# Side-chain swaps in a minibinder against a transposase domain

The starting design was a 92-residue minibinder set against a putative transposase helix-turn-helix domain-containing protein from Oscillatoriophycideae.

Target sequence: MEKAYSFRFYPTPKQESLLRRTLGCVRLVYNKALHERTQAWYKKQERVGYAQTSSMLTEWKKQEELDFLNEVSCVPLQQGLRHLQTAFTISALLGSV

Starting binder: NAREALAAMAKLPGDIILVIVPDGEEVNLFVRSSDDSASARRFARYVERMMRHRDKPDNFFELLMEKAEEFGGNALLFDSEEAFERFLEELQ

Backbone model:
Amino acid sequence: MEKAYSFRFYPTPKQESLLRRTLGCVRLVYNKALHERTQAWYKKQERVGYAQTSSMLTEWKKQEELDFLNEVSCVPLQQGLRHLQTAFTISALLGSV
Amino acid sequence: NAREALAAMAKLPGDIILVIVPDGEEVNLFVRSSDDSASARRFARYVERMMRHRDKPDNFFELLMEKAEEFGGNALLFDSEEAFERFLEELQ
């Protein structure tokens, strides 16, 4: 048996700020991983999966220009990488058509 | 609407699904949880308890996603209601 719930809340300014930053980070990580997957396929006919993109994320967080990725939870970043590799829609993370 | 979203979520795989969707000045949370899974029941109780608190932490949506991950579930974060609606249409 399945249960489904729906909740609404009004975020505080701090909650909204963190959510907005998290969405930005997810979008950046997703697009960067998509680029790496596309390059690997076009250049070497190699498939890049979640294990590889997860490792890339770890390395990206060490780069000074991407240090802001450490300001948010890694869970939504990792979930974005899973979406890249599953049947779930990509359009939801990109926020476009 | 919430009823249509919940009905469409029945098509998603897994025992635990958490969806977070901004909607104007609000945020909608949708949760699907299987009664047949102890982990899913614990997650549902955690979410209900968290949502009853008036003083939610600044990072409460991260805590929800982290808890879902801990129990082997999927957390979906959308940047708009329109993006979520498109996702639901693709499930049809």

Binder strand 2 paired with the target's N-terminal strand, with backbone hydrogen bonds from V27, L29, V31 and S33 to target F9, F7, Y5 and K3. Binder helix 2 covered target Y5, F7 and F9, while helix 3 and strand 3 met the target's helices. All structures were modeled, and every binding effect below is a prediction drawn from them, not a measurement.

## 1. V31I, F87L, E90H

Binder V31 paired with and rested on target Y5; F87 and E90, in helix 4, had no lasting contacts. According to the structural model, these swaps left binding essentially unaffected, and none was kept. I31 preserved the pairing and reached target F7, and L87 met target L93. Isoleucine, β-branched like valine, probably suited the strand equally well.

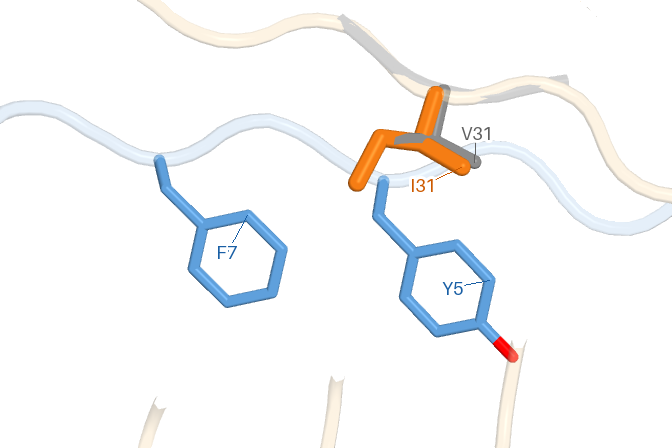
V31I beside target Y5 and F7, with the old side chain gray, the new one orange and target residues blue. Each close-up shows one of several predicted models, with close polar atoms joined by dashes; the text goes by what most predictions agree on, which may be fewer bonds.

## 2. V31P, E48Q, F87I

Binder V31 paired with target Y5, E48 in helix 2 grazed target Y5 and F7, and F87 had no stable partner. The predicted outcome for target engagement was a large loss. Q48 met target F7 and I87 met target L93, but P31 no longer paired. Proline lacks an amide hydrogen, making it the likeliest cause.

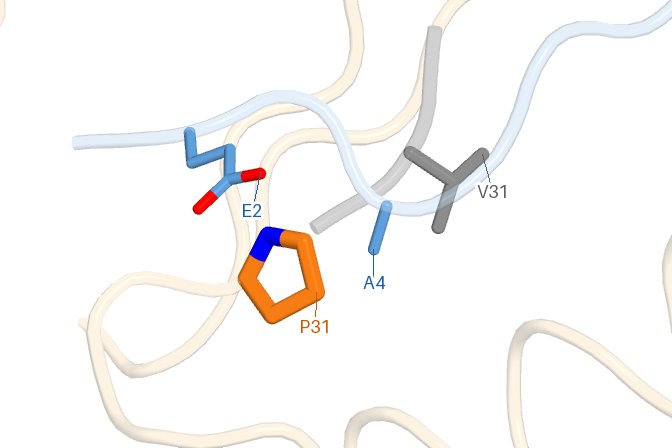
V31P near target E2 and A4, with the old binder superimposed on the new pose.

## 3. V27Q, F61Y, D79N

Binder V27 lay against target F9 and P11, F61 touched target L19, and loop residue D79 formed a salt bridge with target R27. Against the running best, this mutant was predicted to be a poorer binder. Q27 reached target L19, and Y61 hydrogen-bonded to the backbone of target L18 and L19. Neutral N79 lost the salt bridge, which may have outweighed those additions.

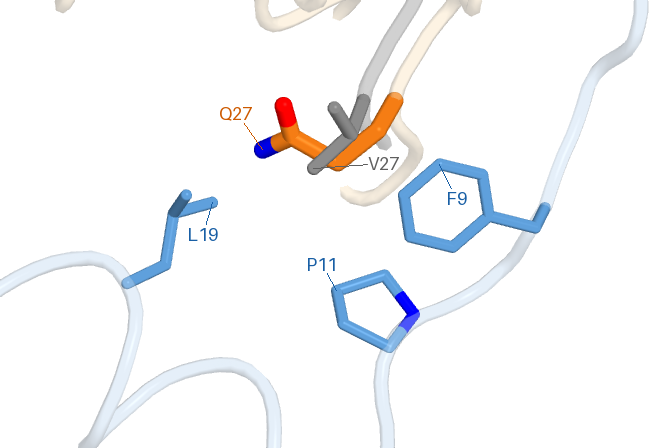
V27Q with target F9, P11 and L19.

## 4. E25F, L29W, D58S

Binder L29 paired with target F7 and nestled against target F7 and F9. In the loops, E25 skirted target F9 through P11, and D58 touched target K14. The modeled complex suggested that these swaps greatly loosened binding. F25 met target Y10 and S58 added target Q15, but W29 lost both pairing and packing. The indole was probably too large for this site.

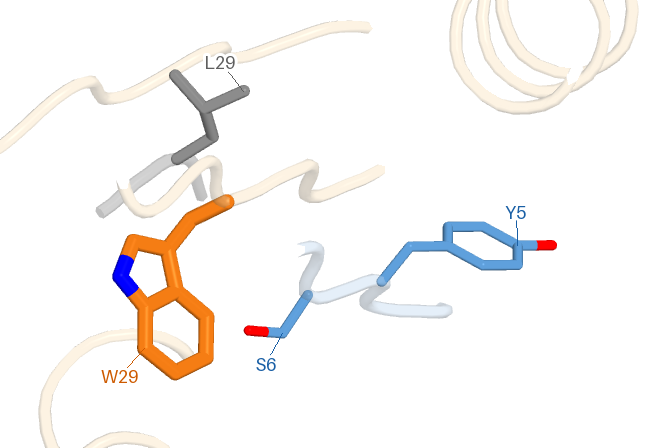
L29W near target Y5 and S6, with the old binder superimposed on the new pose.

## 5. V27Y, N28H, M51A

Binder V27 touched target F9 and P11, N28 hydrogen-bonded to target R8, and M51 in helix 2 covered target F7 and F9. The computed verdict was that binding worsened. H28 kept its hydrogen bond, but neither Y27 nor A51 lay against target F9. Uncovering that ring plausibly cost hydrophobic burial.

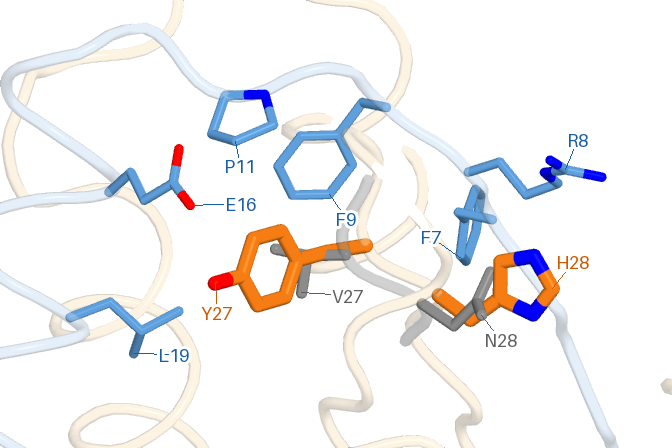
V27Y and N28H with target F7, R8, F9, P11, E16 and L19.

## 6. P22K, D23F, A75G

In binder strand 1, P22 brushed target L19 and L23, and D23 had no steady partner; A75 touched target Q79. The predicted outcome was a complex of about unchanged stability, so the running best stood. K22 formed a salt bridge with target E16, G75 hydrogen-bonded through its backbone to target Q79, and F23 found no partner. Lost hydrogen bonds to target R8 and Y10 may have offset the gains.

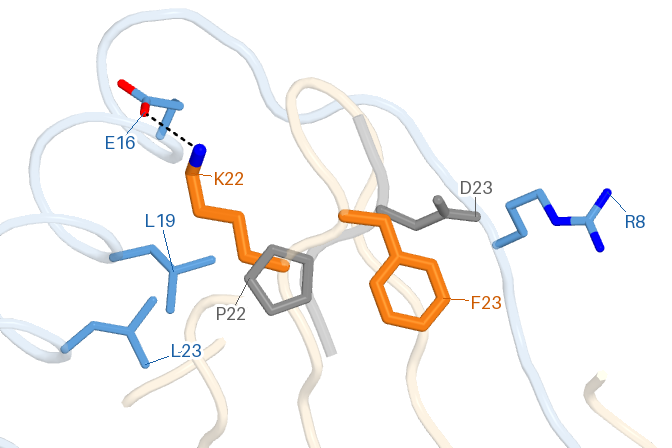
P22K and D23F with target R8, E16, L19 and L23.

## 7. R32K, L77V, E90A

Binder R32 formed a salt bridge with target E2, L77 in strand 3 rested on target L23, and E90 lacked a partner. According to the model, binding was about the same, and the mutant was set aside. K32 retained the bridge and V77 touched target L23 and V26, so conserving charge and hydrophobicity apparently sufficed.

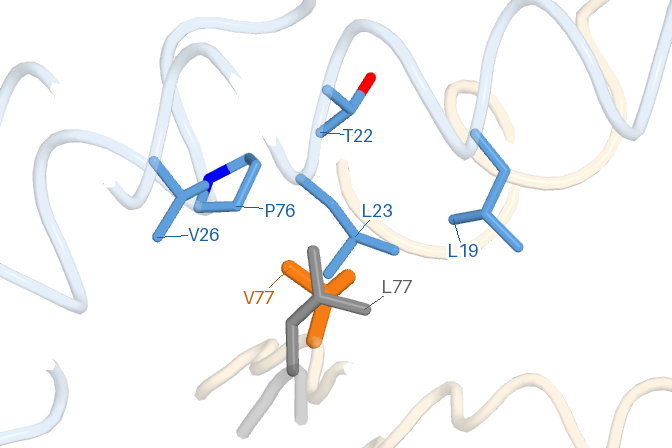
L77V with target L19, T22, L23, V26 and P76.

## 8. V47A, L77H, A83P

Binder V47 contacted target F7, L77 contacted target L23, and A83 in helix 4 had no lasting contact. The modeled outcome for engagement was a loss. The binder adopted a different pose, with A47 off the target, H77 on target H83 and P83 on target Q79. Removing hydrophobic anchors on both sides of the interface may have allowed the shift.

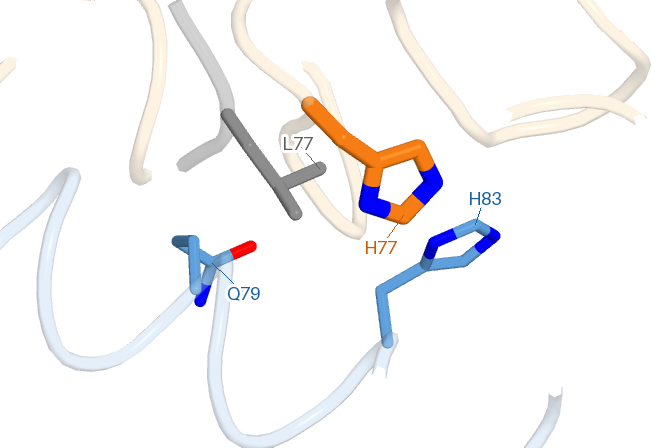
L77H near target Q79 and H83, with the old binder superimposed on the new pose.

## 9. R32Q, E66I, F78Y

Binder R32 bridged to target E2, E66 in helix 3 hydrogen-bonded to target S73 and touched target V75, and F78 grazed target L23. This mutant was predicted to bind less well than the running best. Q32 and I66 kept their packing but lost the salt bridge and hydrogen bond, either of which could explain the decline. Y78 remained peripheral.

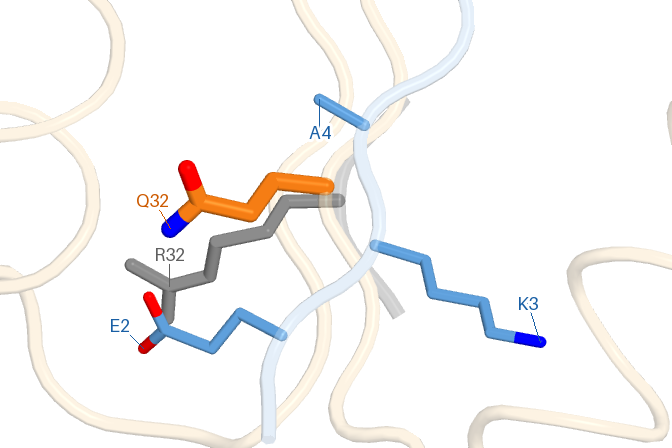
R32Q with target E2, K3 and A4.

## 10. F61L, E66Q, L77I

Binder F61 touched target L19, E66 engaged target S73 and V75, and L77 touched target L23. The modeled complex suggested looser binding. L61 added target F9 and I77 added target V26, yet both Q66 and E62 lost hydrogen bonds to target S73. Weaker attachment of helix 3 to that loop was a plausible cause.

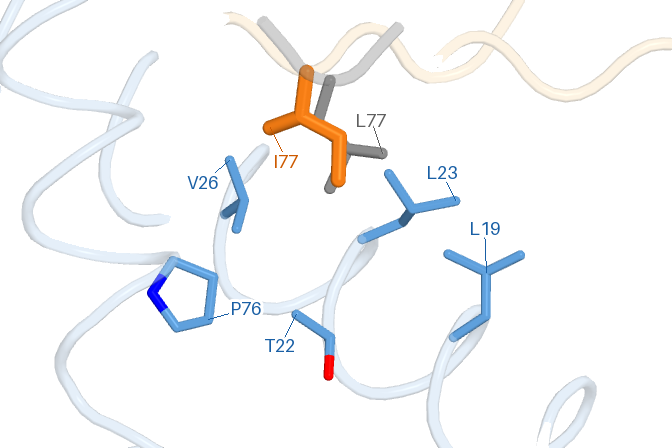
L77I with target L19, T22, L23, V26 and P76.

## 11. E26L, D58E, E69M

Binder E26 formed a salt bridge with target R8 and a hydrogen bond with target Y10; E69 did likewise with target R82 and Q79. D58 touched target K14. The predicted verdict was worsened binding. E58 kept its contact, while L26 and M69 offered only packing. Binder D23 took up target R8, but apparently could not make up for the two carboxylates.

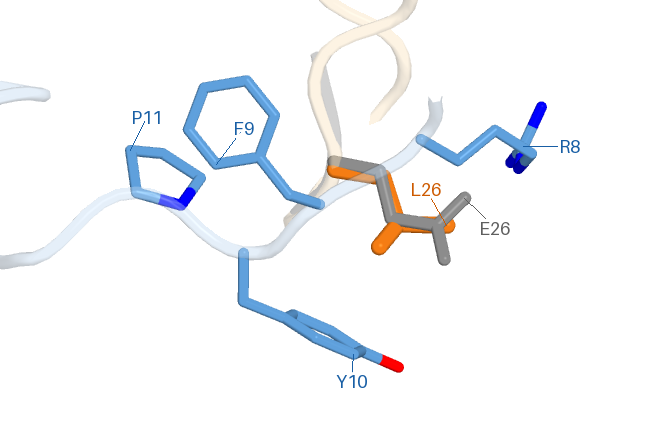
E26L with target R8, F9, Y10 and P11.

## 12. F30Y, D55E, D79E

Binder F30 lay on target S6, loop residue D55 had no stable partner, and D79 touched target L23 and bridged to target R27. These swaps were predicted to stabilize the complex, and all three entered the running best. Y30 stayed on target S6, E55 remained free, and E79 kept the bridge. Glutamate's longer reach may have suited the arginine, but the contacts did not clearly explain the gain.

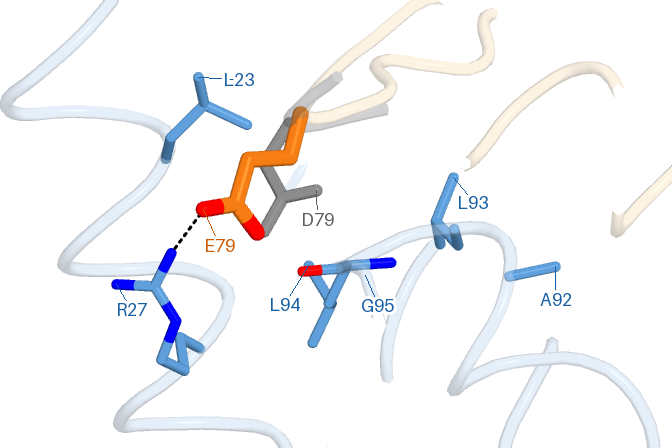
D79E with target L23, R27, A92, L93, L94 and G95.

## 13. E26A, E62Y, A83E

Binder E26 bonded to target R8 and Y10, E62 in helix 3 touched target L18 and S73, and A83 grazed target A92. According to the model, binding decreased. Y62 added target P76 and a hydrogen bond to target T22, and E83 had no partner. A26, like L26 earlier, lost the salt bridge, again suggesting that the acid mattered.

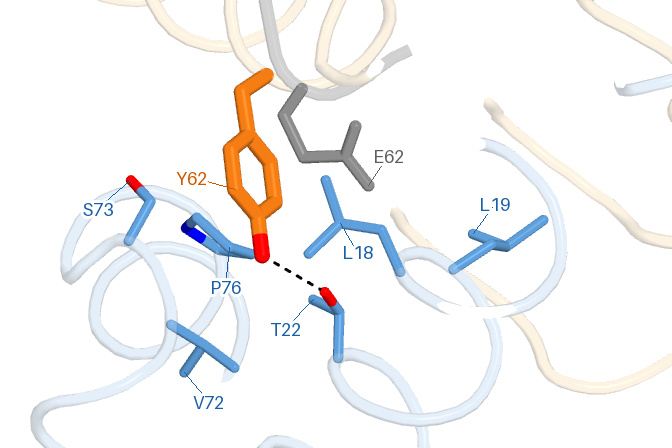
E62Y with target L18, L19, T22, V72, S73 and P76.

## 14. L6Q, P22R, N74R

Binder L6, in helix 1, lay along target A4, Y5 and S6. P22 brushed target L19 and L23, and N74 brushed target Q79. The predicted outcome for engagement was an improvement, and all three swaps were carried forward. Q6 hydrogen-bonded to target S6 and the backbone of target Y5, as suits an amide beside a strand edge. R22 bridged to target E16 and lay on target R20 and L23, despite the former's like charge; R74 stayed marginal. The new polar bonds probably helped, although K22 had made the same bridge without net benefit.

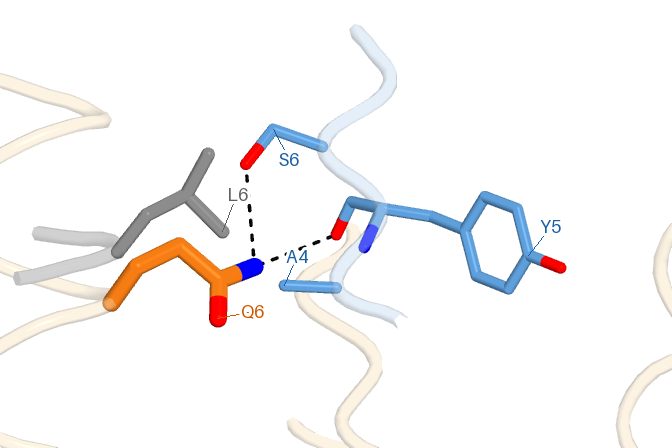
L6Q with target A4, Y5 and S6.

## 15. Q6L, R74P, E79D

Binder Q6 hydrogen-bonded to target Y5 and S6, R74 grazed target Q79, and E79 bridged to target R27. Against the running best, the mutant was predicted to be a much poorer binder. L6 lost the hydrogen bonds and D79 the bridge. Both residues had been in the starting design, so distortion of strand 3 by P74 may also have contributed.

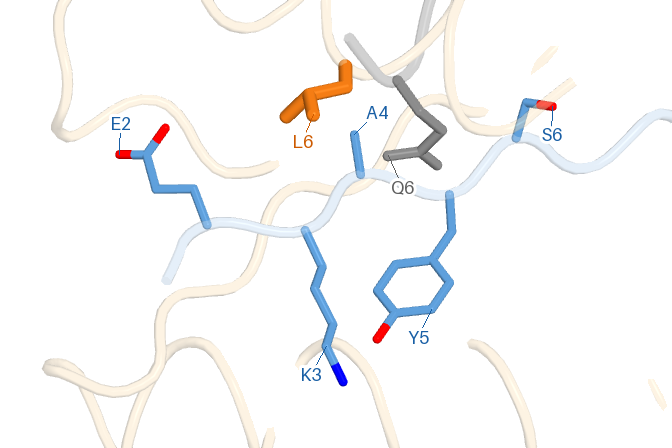
Q6L with target E2, K3, A4, Y5 and S6.

## 16. E25M, E48L, R74L

Binder E48 now hydrogen-bonded to target Y5, while E25 skirted target F9 through P11 and R74 skirted target Q79. The modeled complex suggested much looser binding. L48 lay on target Y5 and F7 without the hydrogen bond, and M25 and L74 remained peripheral. Losing that bond may have mattered, but the contacts left the size of the drop unexplained.

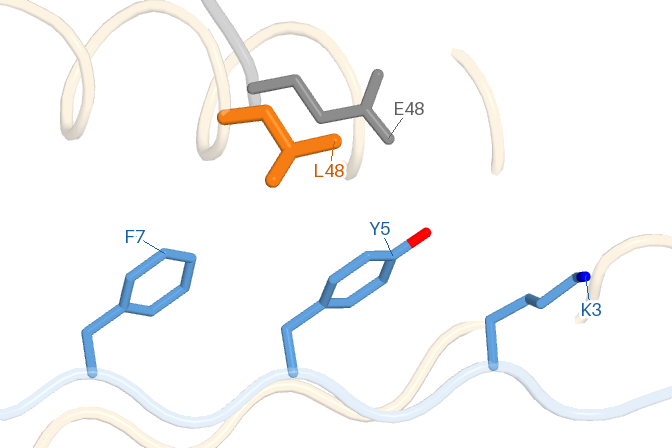
E48L with target K3, Y5 and F7.

## 17. S33Y, M51K, F87E

Binder S33 paired with target K3, M51 covered target F7 and F9, and F87 now touched target H83. The computed verdict was roughly steady binding, and the swaps were not kept. Y33 added packing on target K3 and Y5, and E87 hydrogen-bonded to target Q79, perhaps offsetting the lost hydrogen bonds from E48 to target Y5 and Q6 to target S6. K51 still covered both rings, its aliphatic stem presumably standing in for methionine.

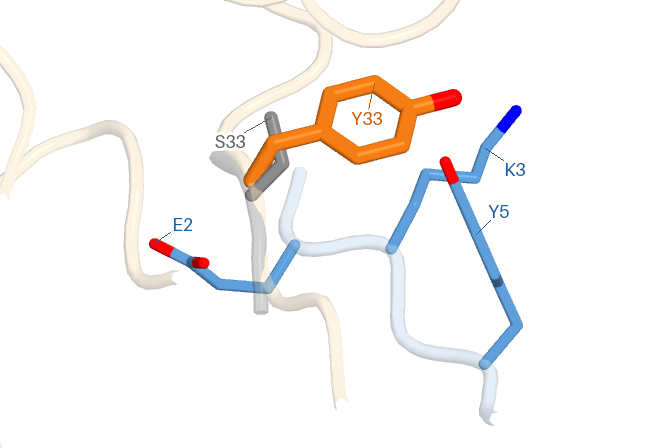
S33Y with target E2, K3 and Y5.

## 18. Y30K, D36M, E66M

Binder Y30 rested on target S6, loop residue D36 grazed target M1, and E66 hydrogen-bonded to target S73. The predicted outcome was a greatly destabilized complex. The model could not place this mutant reliably, so no new contacts could be read. Every replacement of E66 had accompanied a decline, making it one suspect alongside the lost ring at position 30.

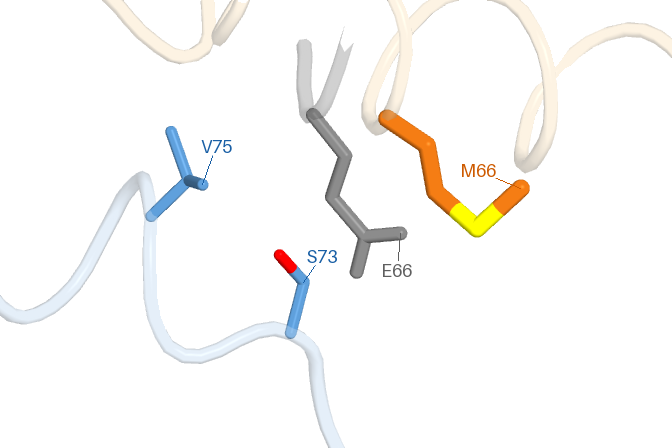
E66M near target S73 and V75, with the mutant superimposed on the earlier design's pose.

## 19. Y30V, S34A, M51F

Binder Y30 lay on target S6, S34 brushed target M1 and E2, and M51 covered target F7 and F9. According to the structural model, binding decreased. F51 kept both contacts and A34 remained marginal, but V30 scarcely reached the target, and Q6 lost its hydrogen bonds. An aromatic ring at position 30 may have supported that part of the interface.

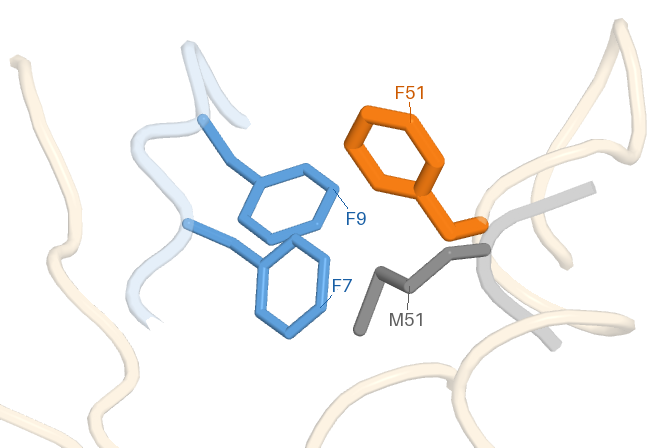
M51F with target F7 and F9.

## The best design and what the target favored

Mutant 14 was the best overall, carrying L6Q, P22R, F30Y, D55E, N74R and D79E. It was predicted to bind far better than the starting design, with a confidently modeled interface.

Final binder: NAREAQAAMAKLPGDIILVIVRDGEEVNLYVRSSDDSASARRFARYVERMMRHREKPDNFFELLMEKAEEFGGRALLFESEEAFERFLEELQ

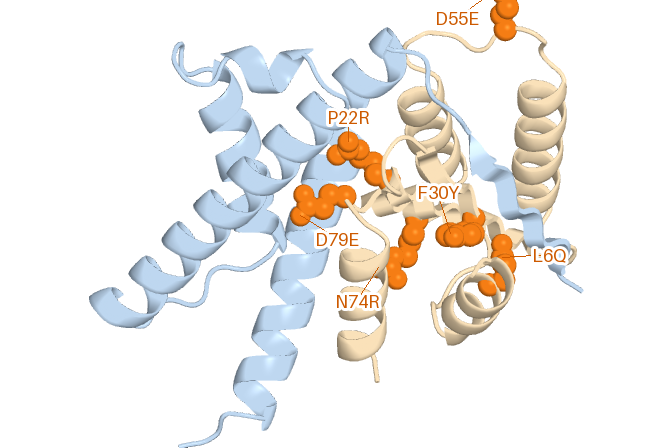
The whole final complex, with the target pale blue, the binder pale orange and side chains that differ from the start as orange spheres.

Because swaps always came in groups, individual preferences remained inferences. The predictions favored an unbroken binder strand from positions 27 to 33, paired with the target's N-terminal strand, with valine at 27, leucine at 29, an aromatic ring at 30 and valine or isoleucine at 31. Target F7 and F9 were best covered by binder V47 and a long, flexible chain at 51, and target L23 by an aliphatic residue at 77.

Around this core, the predictions favored complementary polar groups: binder glutamates at 26, 69 and 79 facing target R8, R82 and R27, and at 66 and 48 near target S73 and Y5. Basic residues at 32 and 22 suited target E2 and E16, and glutamine at 6 suited the target's strand edge. Changes to avoid were proline within the paired strand, tryptophan at 29, alanine at 47 or 51, and exchanging the interface charges for neutral side chains, even where packing was retained.